The target was the ATP phosphoribosyltransferase regulatory subunit from Thermotoga.

Target sequence: MTWDYSSTGFFKRIIQNGEFPNKNGRIRLKGAMKHEDSKENHKNVCFYTPSSPLRPGGFSTGSLAVRNRTGHVEKTWPFCLFEEVDFLDFEKVISFYRKASKVGYAPFFSPAFEKMESVSGESDFFLDRKGNLYRVRSDFTKSVLNHRKKQAFTSKMKVWYADFVYRYFGEEMVAEYQLGLENIPRESLNDTFEVLEIITESVLEMFTGPLIVEIGHTKVYEDLLRTVPKDIHEKVLNLIDTKNLAEIEFLSRMKGIDLSRIEKIIEDSIYRRSPENLEGMNLPSSVKEDLLSVSSFLQRRFPSVLVEVDLTLARTIEEYSGVIFTIYDTSASKLVAAGGEYSINGEKGVGGSIFLEGKTC

Starting minibinder sequence: MNMSPRRLLNQFRAELEMFEDIVDFVIDNDLDDDFIRAIRRYFARSIEALEDLKDDIEEDPDDEDEELLEEIQELIDEFEERRS

Computed backbone of the complex, before any changes:
């Protein structure tokens, strides 16, 4: 199975144009289904949690989730161009469910689309020919939070899900099958450990590995940008995301500003990725404590997994608040899971998703 | 951008086929009341979404809509059958 790497344009659109592109996804077609090409709305980009552009083992120049494109398109199917891959093993999906259920996660399912009265939030939507508005299921975290709000539910809610999400990427609709968790409200790092444990154990069952789990922390950026002039924040963030050390150094000289802390973070994300390096880093103590605790947990629980720190990791969602992670399958050079701690509309939570084979629709 | 209702129907059909395999496996191995309730909620909400789409098309149909409306109704019937 090969990822179709189209992420360079995807990432540049996020950074240069202020748009959040569709997530790449993969779907194994089961049965004889045909694809049909149709128009897509480039400007309605849905952003889902978790999101990460990084790939294991490769230099990240702003890499995003990569979609495999190897299939034939048939007129009668909305699903597109993916080679058949036996990625949806129902025993493994059920094993995920059983792991989640054992610790109190209840199933959450939602329809692929719903009629809306008005545009709300950052969901992908479409209009029928009369202008009636429909929301497409593009983000399970938002779906769960909307359900929680509608039910006026304020106590602990833990859910697991397994279904397609639908996003536009350019003119193509991408469908991605996700297995995931939401734990709301997040009350301590133990909730983060719980989500990480279920996701990582499941990924170990589903993918060949070896696996790399990368961890980062959103508060690194809050600290780093405090002294950077606001008019260059977006440019600096783009250069961090692409790990473009040379352009950061050039910008520092051209503007006469000190970007040495940002240069160090980029250097560390390339050359000093071991959690053992954290003690010597100039980071807020709470950030170090969180990252050390999470890396120690992962290393003890999953000794076959390489845990790495990438302080440039947390750039794709403003609502992330705390620890974030991505998981890579190095044998296939692909991102297989991502997640993190978030704060959305005042609700703190933690979640994670496993990304299965997607397709262009 | 306007997404074709036919594309959405095909996606729903594909989801139903994939979902049935998972449901059959869960039922064969162990029955879980929380799972059954979540499935029933999903089918009920999916039927509601499909009925909303059908009603919108019926308010201003064109020549090609008759076949589409039949396909929507067939899918609603499939969801109803599985909800029970």
């Amino acid at each position: 199975m090969t990822w179709d790497y189209s992420s360079t344009g995807f990432f540049k659109r996020i950074i240069q144009n202020g748009e959040f592109p569709n997530k790449n996804g993969r779907i194994r077609l089961k049965g004889a289904m045909k694809h049909e090409d149709s128009k897509e709305n480039h400007k309605n980009v849905c952003f889902y949690t978790p999101s990460s552009p990084l790939r294991p083992g490769g230099f990240s120049t702003g890499s995003l989730a990569v979609r495999n494109r190897t299939g034939h398109v048939e007129k009668t199917w909305p699903f597109c161009l993916f080679e058949e891959v036996d990625f949806l093993d129902f025993e493994k999906v059920i094993s995920f469910y059983r792991k989640a259920s054992k610790v109190g996660y209840a199933p959450f399912f939602s329809p692929a689309f719903e009629k809306m009265e008005s545009v709300s939030g950052e969901s992908d939507f479409f209009l029928d020919r009369k202008g009636n508005l429909y929301r497409v299921r593009s983000d399970f975290t938002k779906s769960v939070l909307n359900h929680r709000k509608k039910q006026a539910f304020t106590s602990k809610m833990k859910v697991w899900y397994a279904d397609f999400v639908y996003r536009y990427f350019g003119e193509e609709m991408v469908a991605e099958y996700q297995l995931g968790l939401e734990n709301i409200p997040r009350e301590s790092l133990n909730d983060t450990f719980e989500v990480l444990e279920i996701i990582t154990e499941s990924v170990l069952e589903m993918f060949t590995g070896p696996l790399i789990v990368e961890i980062g922390h959103t508060k690194v950026y809050e600290d780093l940008l405090r002294t950077v002039p606001k008019d260059i924040h977006e440019k600096v963030l783009n250069l961090i995301d692409t790990k473009n050390l040379a352009e950061i150094e050039f910008l520092s000289r051209m503007k006469g500003i000190d970007l040495s802390r940002i240069e160090k973070i980029i250097e560390d994300s390339i050359y000093r990725r071991s959690p053992e390096n954290l003690e010597g880093m100039n980071l807020p103590s709470s950030v170090k404590e969180d990252l050390l605790s999470v890396s120690s947990f992962l290393q003890r629980r999953f000794p076959s997994v390489l845990v790495e720190v990438d302080l440039t990791l947390a750039r794709t969602i403003e609502e992330y608040s705390g620890v974030i992670f991505t998981i890579y399958d190095t044998s296939a050079s692909k991102l297989v899971a991502a997640g993190g701690e978030y704060s959305i509309n005042g609700e703190k939570g933690v979640g994670g998703s496993i990304f299965l084979e997607g397709k262009t629709c | 951008m306007n997404m074709s209702p036919r594309r959405l129907l095909n996606q729903f059909r594909a989801e139903l086929e994939m979902f049935e395999d998972i449901v059959d496996f869960v039922i064969d191995n162990d029955l879980d009341d929380d799972f059954i309730r979540a499935i029933r909620r999903y089918f009920a909400r999916s039927i509601e979404a499909l009925e909303d789409l059908k009603d919108d098309i019926e308010e201003d149909p064109d020549d090609e809509d008759e076949e589409l409306l039949e396909e929507i109704q067939e899918l609603i019937d499939e969801f109803e059958e599985r909800r029970s």

All structures, and the effect of every swap on binding, were computed predictions rather than measurements.

## Candidate 1: F25Y

In the starting design, F25 on the binder's first helix lay against target E91 and I94. Once F25Y was made, the binder was predicted to grip more tightly, and this candidate became the incumbent. The tyrosine kept I94, met target F90 and hydrogen-bonded to target R98, while a shift in pose brought binder D30 onto target Y97. The hydroxyl probably helped by adding a polar anchor without sacrificing aromatic packing.

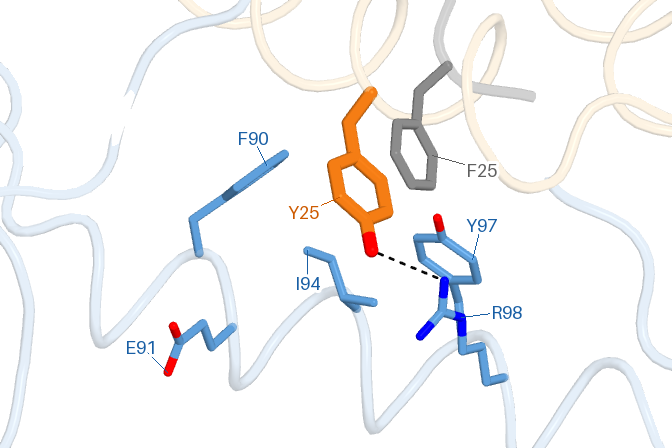
F25Y is shown with the old side chain in gray, the new one in orange, and target F90, E91, I94, Y97 and R98 in blue. Here and below, any dashes link polar atoms that lie close in one sampled model; a bond that most other predictions lack is treated as absent in the text.

## Candidate 2: F19Y

F19Y added a hydroxyl to another first-helix ring, which rested on target F109. The predicted verdict was strongly destabilizing relative to the incumbent. No reliable pose emerged, so the cause was uncertain, but the hydroxyl may have lacked room or a polar partner.

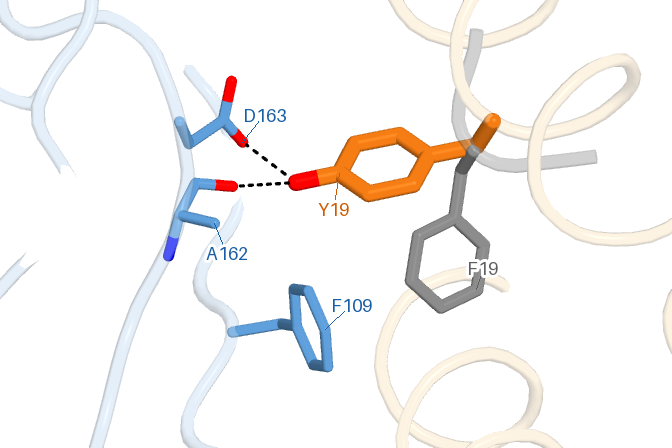
F19Y is shown with target F109, A162 and D163.

## Candidate 3: R82F

R82, near the end of the binder's third helix, leaned on target L29. Swapping it for phenylalanine worsened predicted binding greatly. The ring found no stable partner, and the binder moved, losing hydrogen bonds from its Q11 to target Y166 and its D30 to target Y97. These distant losses may explain the decline, although their link to the swap was unclear.

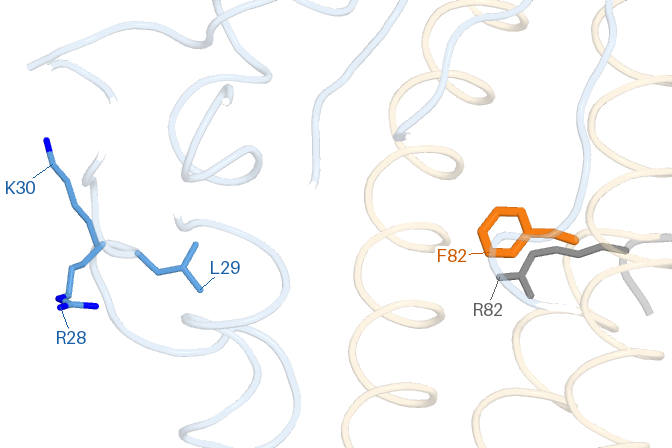
R82F is shown with target R28, L29 and K30.

## Candidate 4: N29I

N29I replaced a polar residue late in the first helix that only grazed target R98. When assessed, the candidate underperformed the incumbent in predicted binding. The isoleucine reached target I94, but neighbouring binder D30 lost its hydrogen bond and packing with target Y97 and its salt bridge to R98. The added nonpolar contact apparently did not repay that loss.

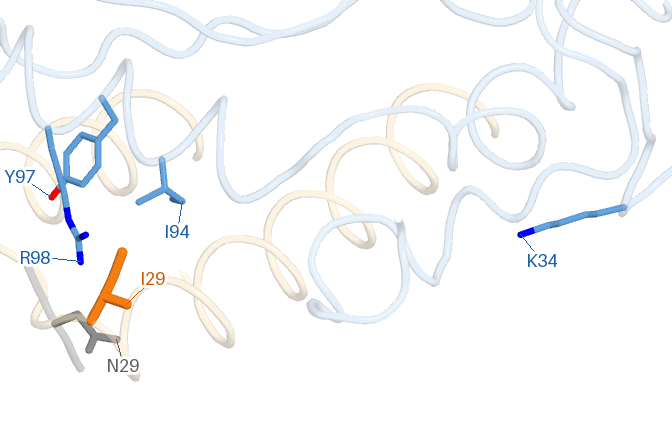
N29I is shown with target I94, Y97 and R98.

## Candidate 5: R82Y

R82Y put tyrosine in place of the third-helix arginine that touched target L29. With this swap, the complex was expected to form about as readily as the incumbent's, and R82 was retained. In an altered pose, the ring lay against target F11 and I15 and hydrogen-bonded to the backbone of target K12. That bond, unavailable to phenylalanine, may explain why tyrosine was tolerated.

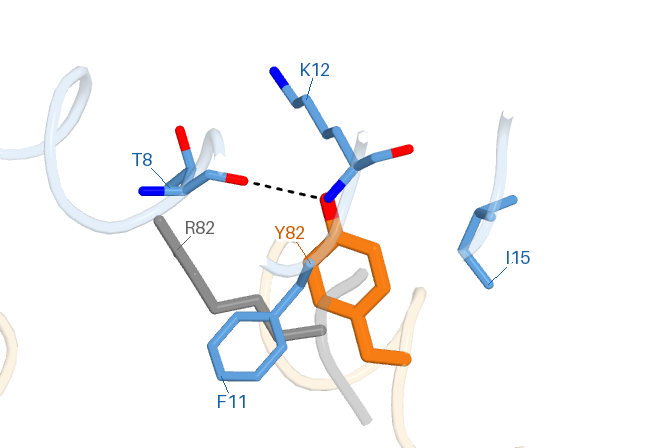
R82Y is shown with target T8, F11, K12 and I15, with the old binder laid onto the new pose.

## Candidate 6: D60Y

Binder D60, in the loop after the second helix, touched target K130 and hydrogen-bonded to it through the backbone. Next to the incumbent, the D60Y candidate was predicted to bind about equally well, and it was not adopted. Tyrosine stayed against K130 without the hydrogen bond, suggesting that the bond contributed little or that ring packing made up for it.

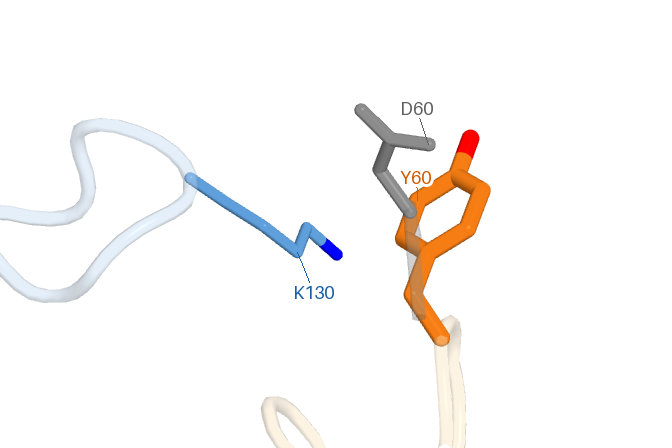
D60Y is shown with target K130.

## Candidate 7: I39Y

On the binder's second helix, I39 sat against target F109. Once I39Y was made, the modelled grip was looser than the incumbent's. Despite its size, tyrosine only brushed F109, and binder D30 lost its hold on target Y97 and R98. The ring probably fitted poorly in the space that isoleucine had filled, displacing the binder.

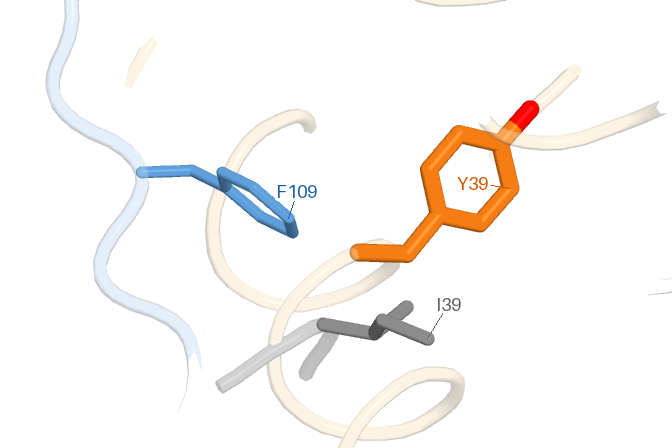
I39Y is shown with target F109.

## Candidate 8: Y42D

Y42D exchanged a second-helix ring that covered target F109 and S110 for a short, acidic side chain. The computed verdict was severely destabilizing, and the binder could not be placed with confidence. Aspartate presumably removed a broad packing surface and set a charge against a nonpolar patch.

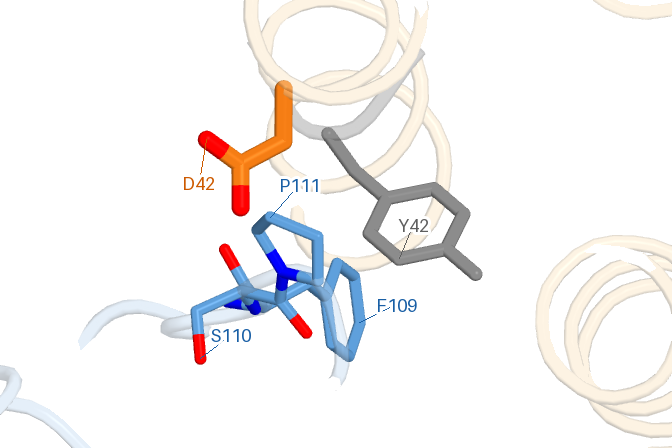
Y42D is shown with target F109, S110 and P111, with the variant laid onto the earlier design's pose.

## Candidate 9: R41N

R41, also on the second helix, lay alongside target H147. Swapping it for asparagine left predicted binding essentially alone, and the incumbent stood. The shorter side chain only skimmed target F109 and H147, while binder M1 gained a backbone hydrogen bond with target L127. The arginine's contact therefore seemed dispensable, or at least easily offset.

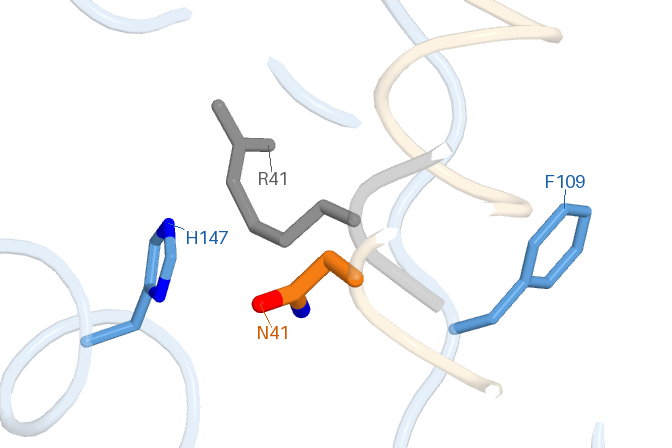
R41N is shown with target F109 and H147.

## Candidate 10: F12Q

F12Q substituted an amide for a first-helix ring that pressed on target P111 and F113. On assessment, the candidate outperformed the incumbent in predicted binding, and the swap was carried forward with F25Y. Glutamine hydrogen-bonded to the backbone of target A112. The binder resettled, bringing its L8 onto target Y134 and its A49 and L50 onto target F113, although some polar links were lost, including that from binder Q11 to target Y166. The gain plausibly came from satisfying a backbone group while other residues covered F113.

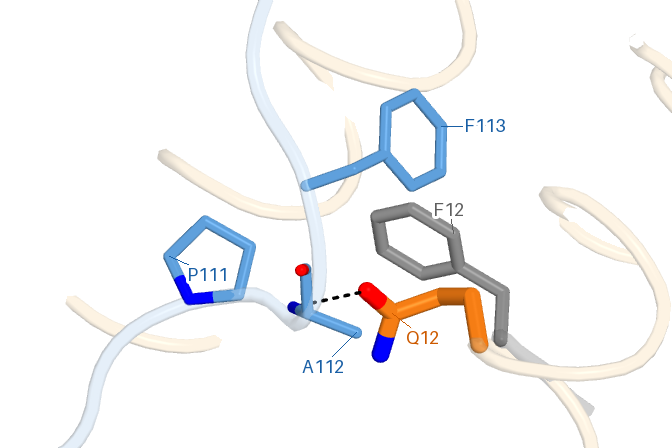
F12Q is shown with target P111, A112 and F113.

## Candidate 11: L8T

L8, early in the first helix, now nestled among target F113, F126 and Y134. With L8T, the complex was predicted to form far less readily than the incumbent's. Threonine kept F113 and F126 and hydrogen-bonded to target Y168, but no longer reached Y134. A small, polar, β-branched residue probably filled this aromatic pocket poorly, and may also have suited the helix less well.

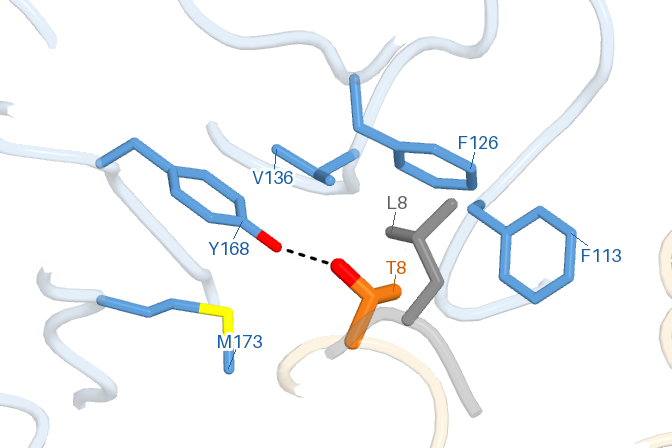
L8T is shown with target F113, F126 and Y168, with the old binder laid onto the new pose.

## Candidate 12: L8D

L8D placed a carboxylate where the same leucine met target F113, F126 and Y134. Beside the incumbent, this candidate was predicted to bind far worse, and it yielded no trustworthy pose. As with threonine, lost hydrophobic bulk was a likely cause, here compounded by the cost of burying a charge.

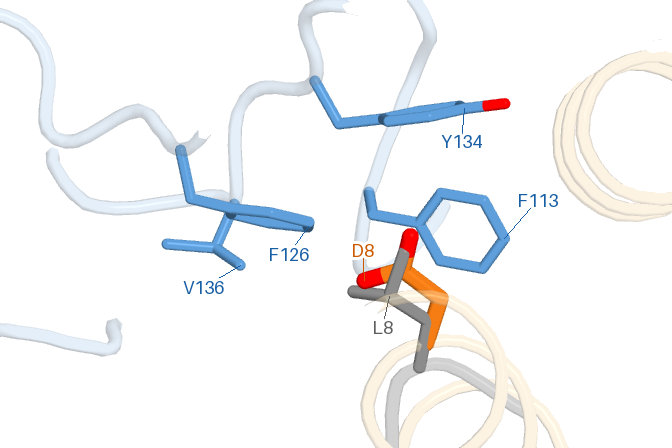
L8D is shown with target F113, F126 and Y134, with the variant laid onto the earlier design's pose.

## Candidate 13: I22L

I22, on the first helix, made only glancing contact with target F90, A162 and Y177. Once I22L was made, the binder was expected to hold more tightly than the incumbent, and the swap joined F25Y and F12Q. Leucine settled against target F109, and binder Q11 regained its hydrogen bond to target Y166. Because the two side chains are isomers, the benefit probably came from shape, with branching farther from the backbone bringing F109 within reach.

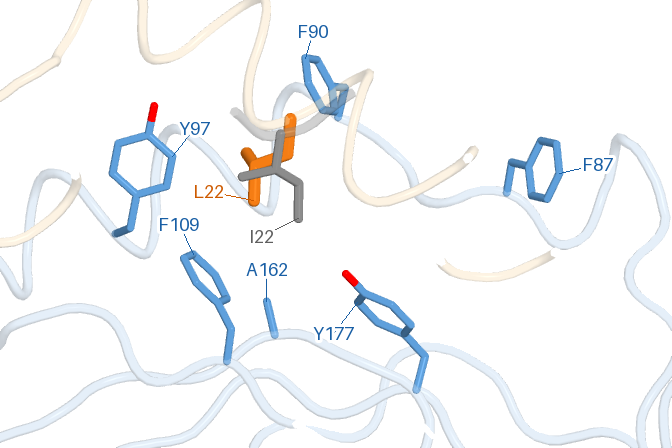
I22L is shown with target F90, F109, A162 and Y177.

## Candidate 14: R45W

R45W replaced a second-helix arginine that hydrogen-bonded to the backbone of target F109, touched target P111 and formed a salt bridge with target E114. The predicted verdict was neutral, so the incumbent remained. Tryptophan spread across target F108, S110, P111 and H147 and hydrogen-bonded to E114. Its wider packing apparently just balanced the lost polar interactions, which included binder Q11's bond to target Y166.

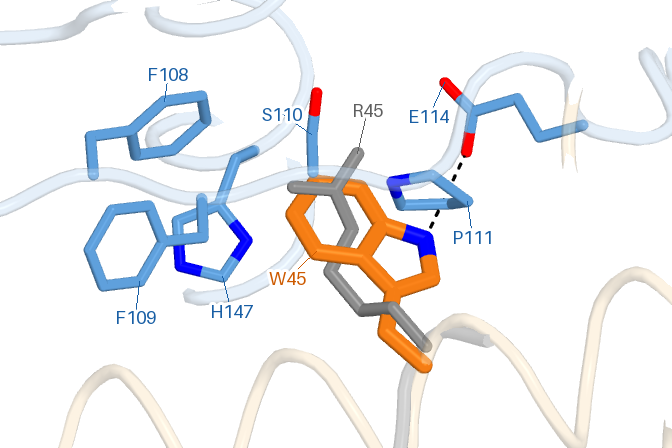
R45W is shown with target F108, P111, E114 and H147.

## Candidate 15: D32E

D32, in the loop between the binder's first two helices, had no persistent contact with the target. Lengthening it to glutamate worsened predicted binding sharply. The new side chain scarcely reached target Y97, and the pose changed, separating binder L22 from target F109, binder Q12 from target P111 and binder Q11 from target Y166. Local contacts did not explain so large an effect; aspartate may have helped set the turn between the helices.

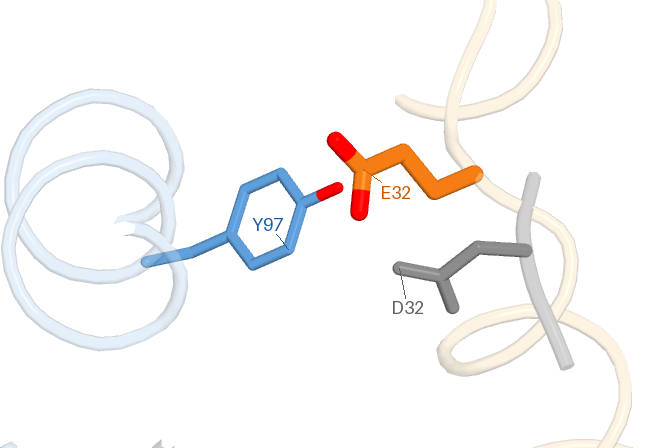
D32E is shown with target Y97.

## Candidate 16: F19I

F19I put a branched aliphatic residue in place of the first-helix ring on target F109. When assessed, the candidate fell far short of the incumbent in predicted binding. Isoleucine still touched F109, but the binder shifted, so that its L22 left F109, its Q12 left target P111 and its Y25 lost the bond to target R98. Together with F19Y, this suggested that the site depended on phenylalanine's particular shape as well as its nonpolar character.

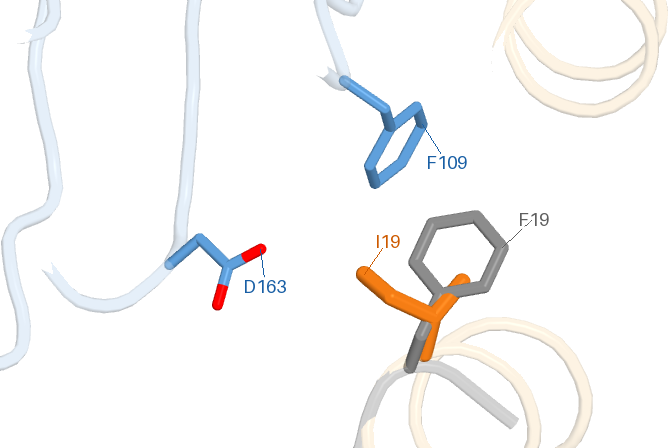
F19I is shown with target F109 and D163, with the old binder laid onto the new pose.

## What the predictions favored

The best design carried F12Q, I22L and F25Y, and was predicted to bind far better than the starting one.

Final sequence: MNMSPRRLLNQQRAELEMFEDLVDYVIDNDLDDDFIRAIRRYFARSIEALEDLKDDIEEDPDDEDEELLEEIQELIDEFEERRS

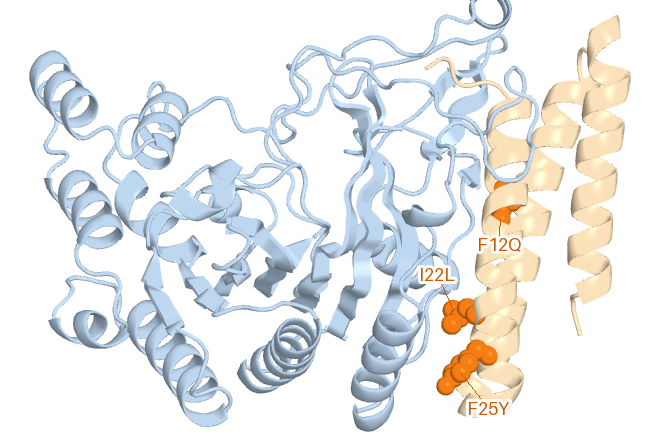
The whole final complex is shown with the target in pale blue, the binder in pale orange and the side chains changed by F12Q, I22L and F25Y as orange spheres.

The predictions favored closely fitted nonpolar side chains on the target's aromatic patches. Around target F109, these were the binder's phenylalanine at 19, leucine at 22, isoleucine at 39 and tyrosine at 42. Among target F113, F126 and Y134, the preferred residue was leucine at binder position 8. Polar groups were favored where they found a partner and the surrounding packing held, as with binder Q12 at the backbone of target A112 and binder Y25 at target R98. Binder F35 added packing, and binder E15, D30 and D56 formed salt bridges with target R137, R98 and K115, respectively, although none of these was varied.

Binder positions 41, 45 and 60 tolerated the swaps tried without gain, and position 82 accepted tyrosine but not phenylalanine. The predictions argued against small polar residues at 8, aspartate at 42, tyrosine at 19 or 39, and isoleucine at 19. They also favored keeping binder N29 and D32, around the first turn between helices, where swaps disturbed contacts beyond the altered residue.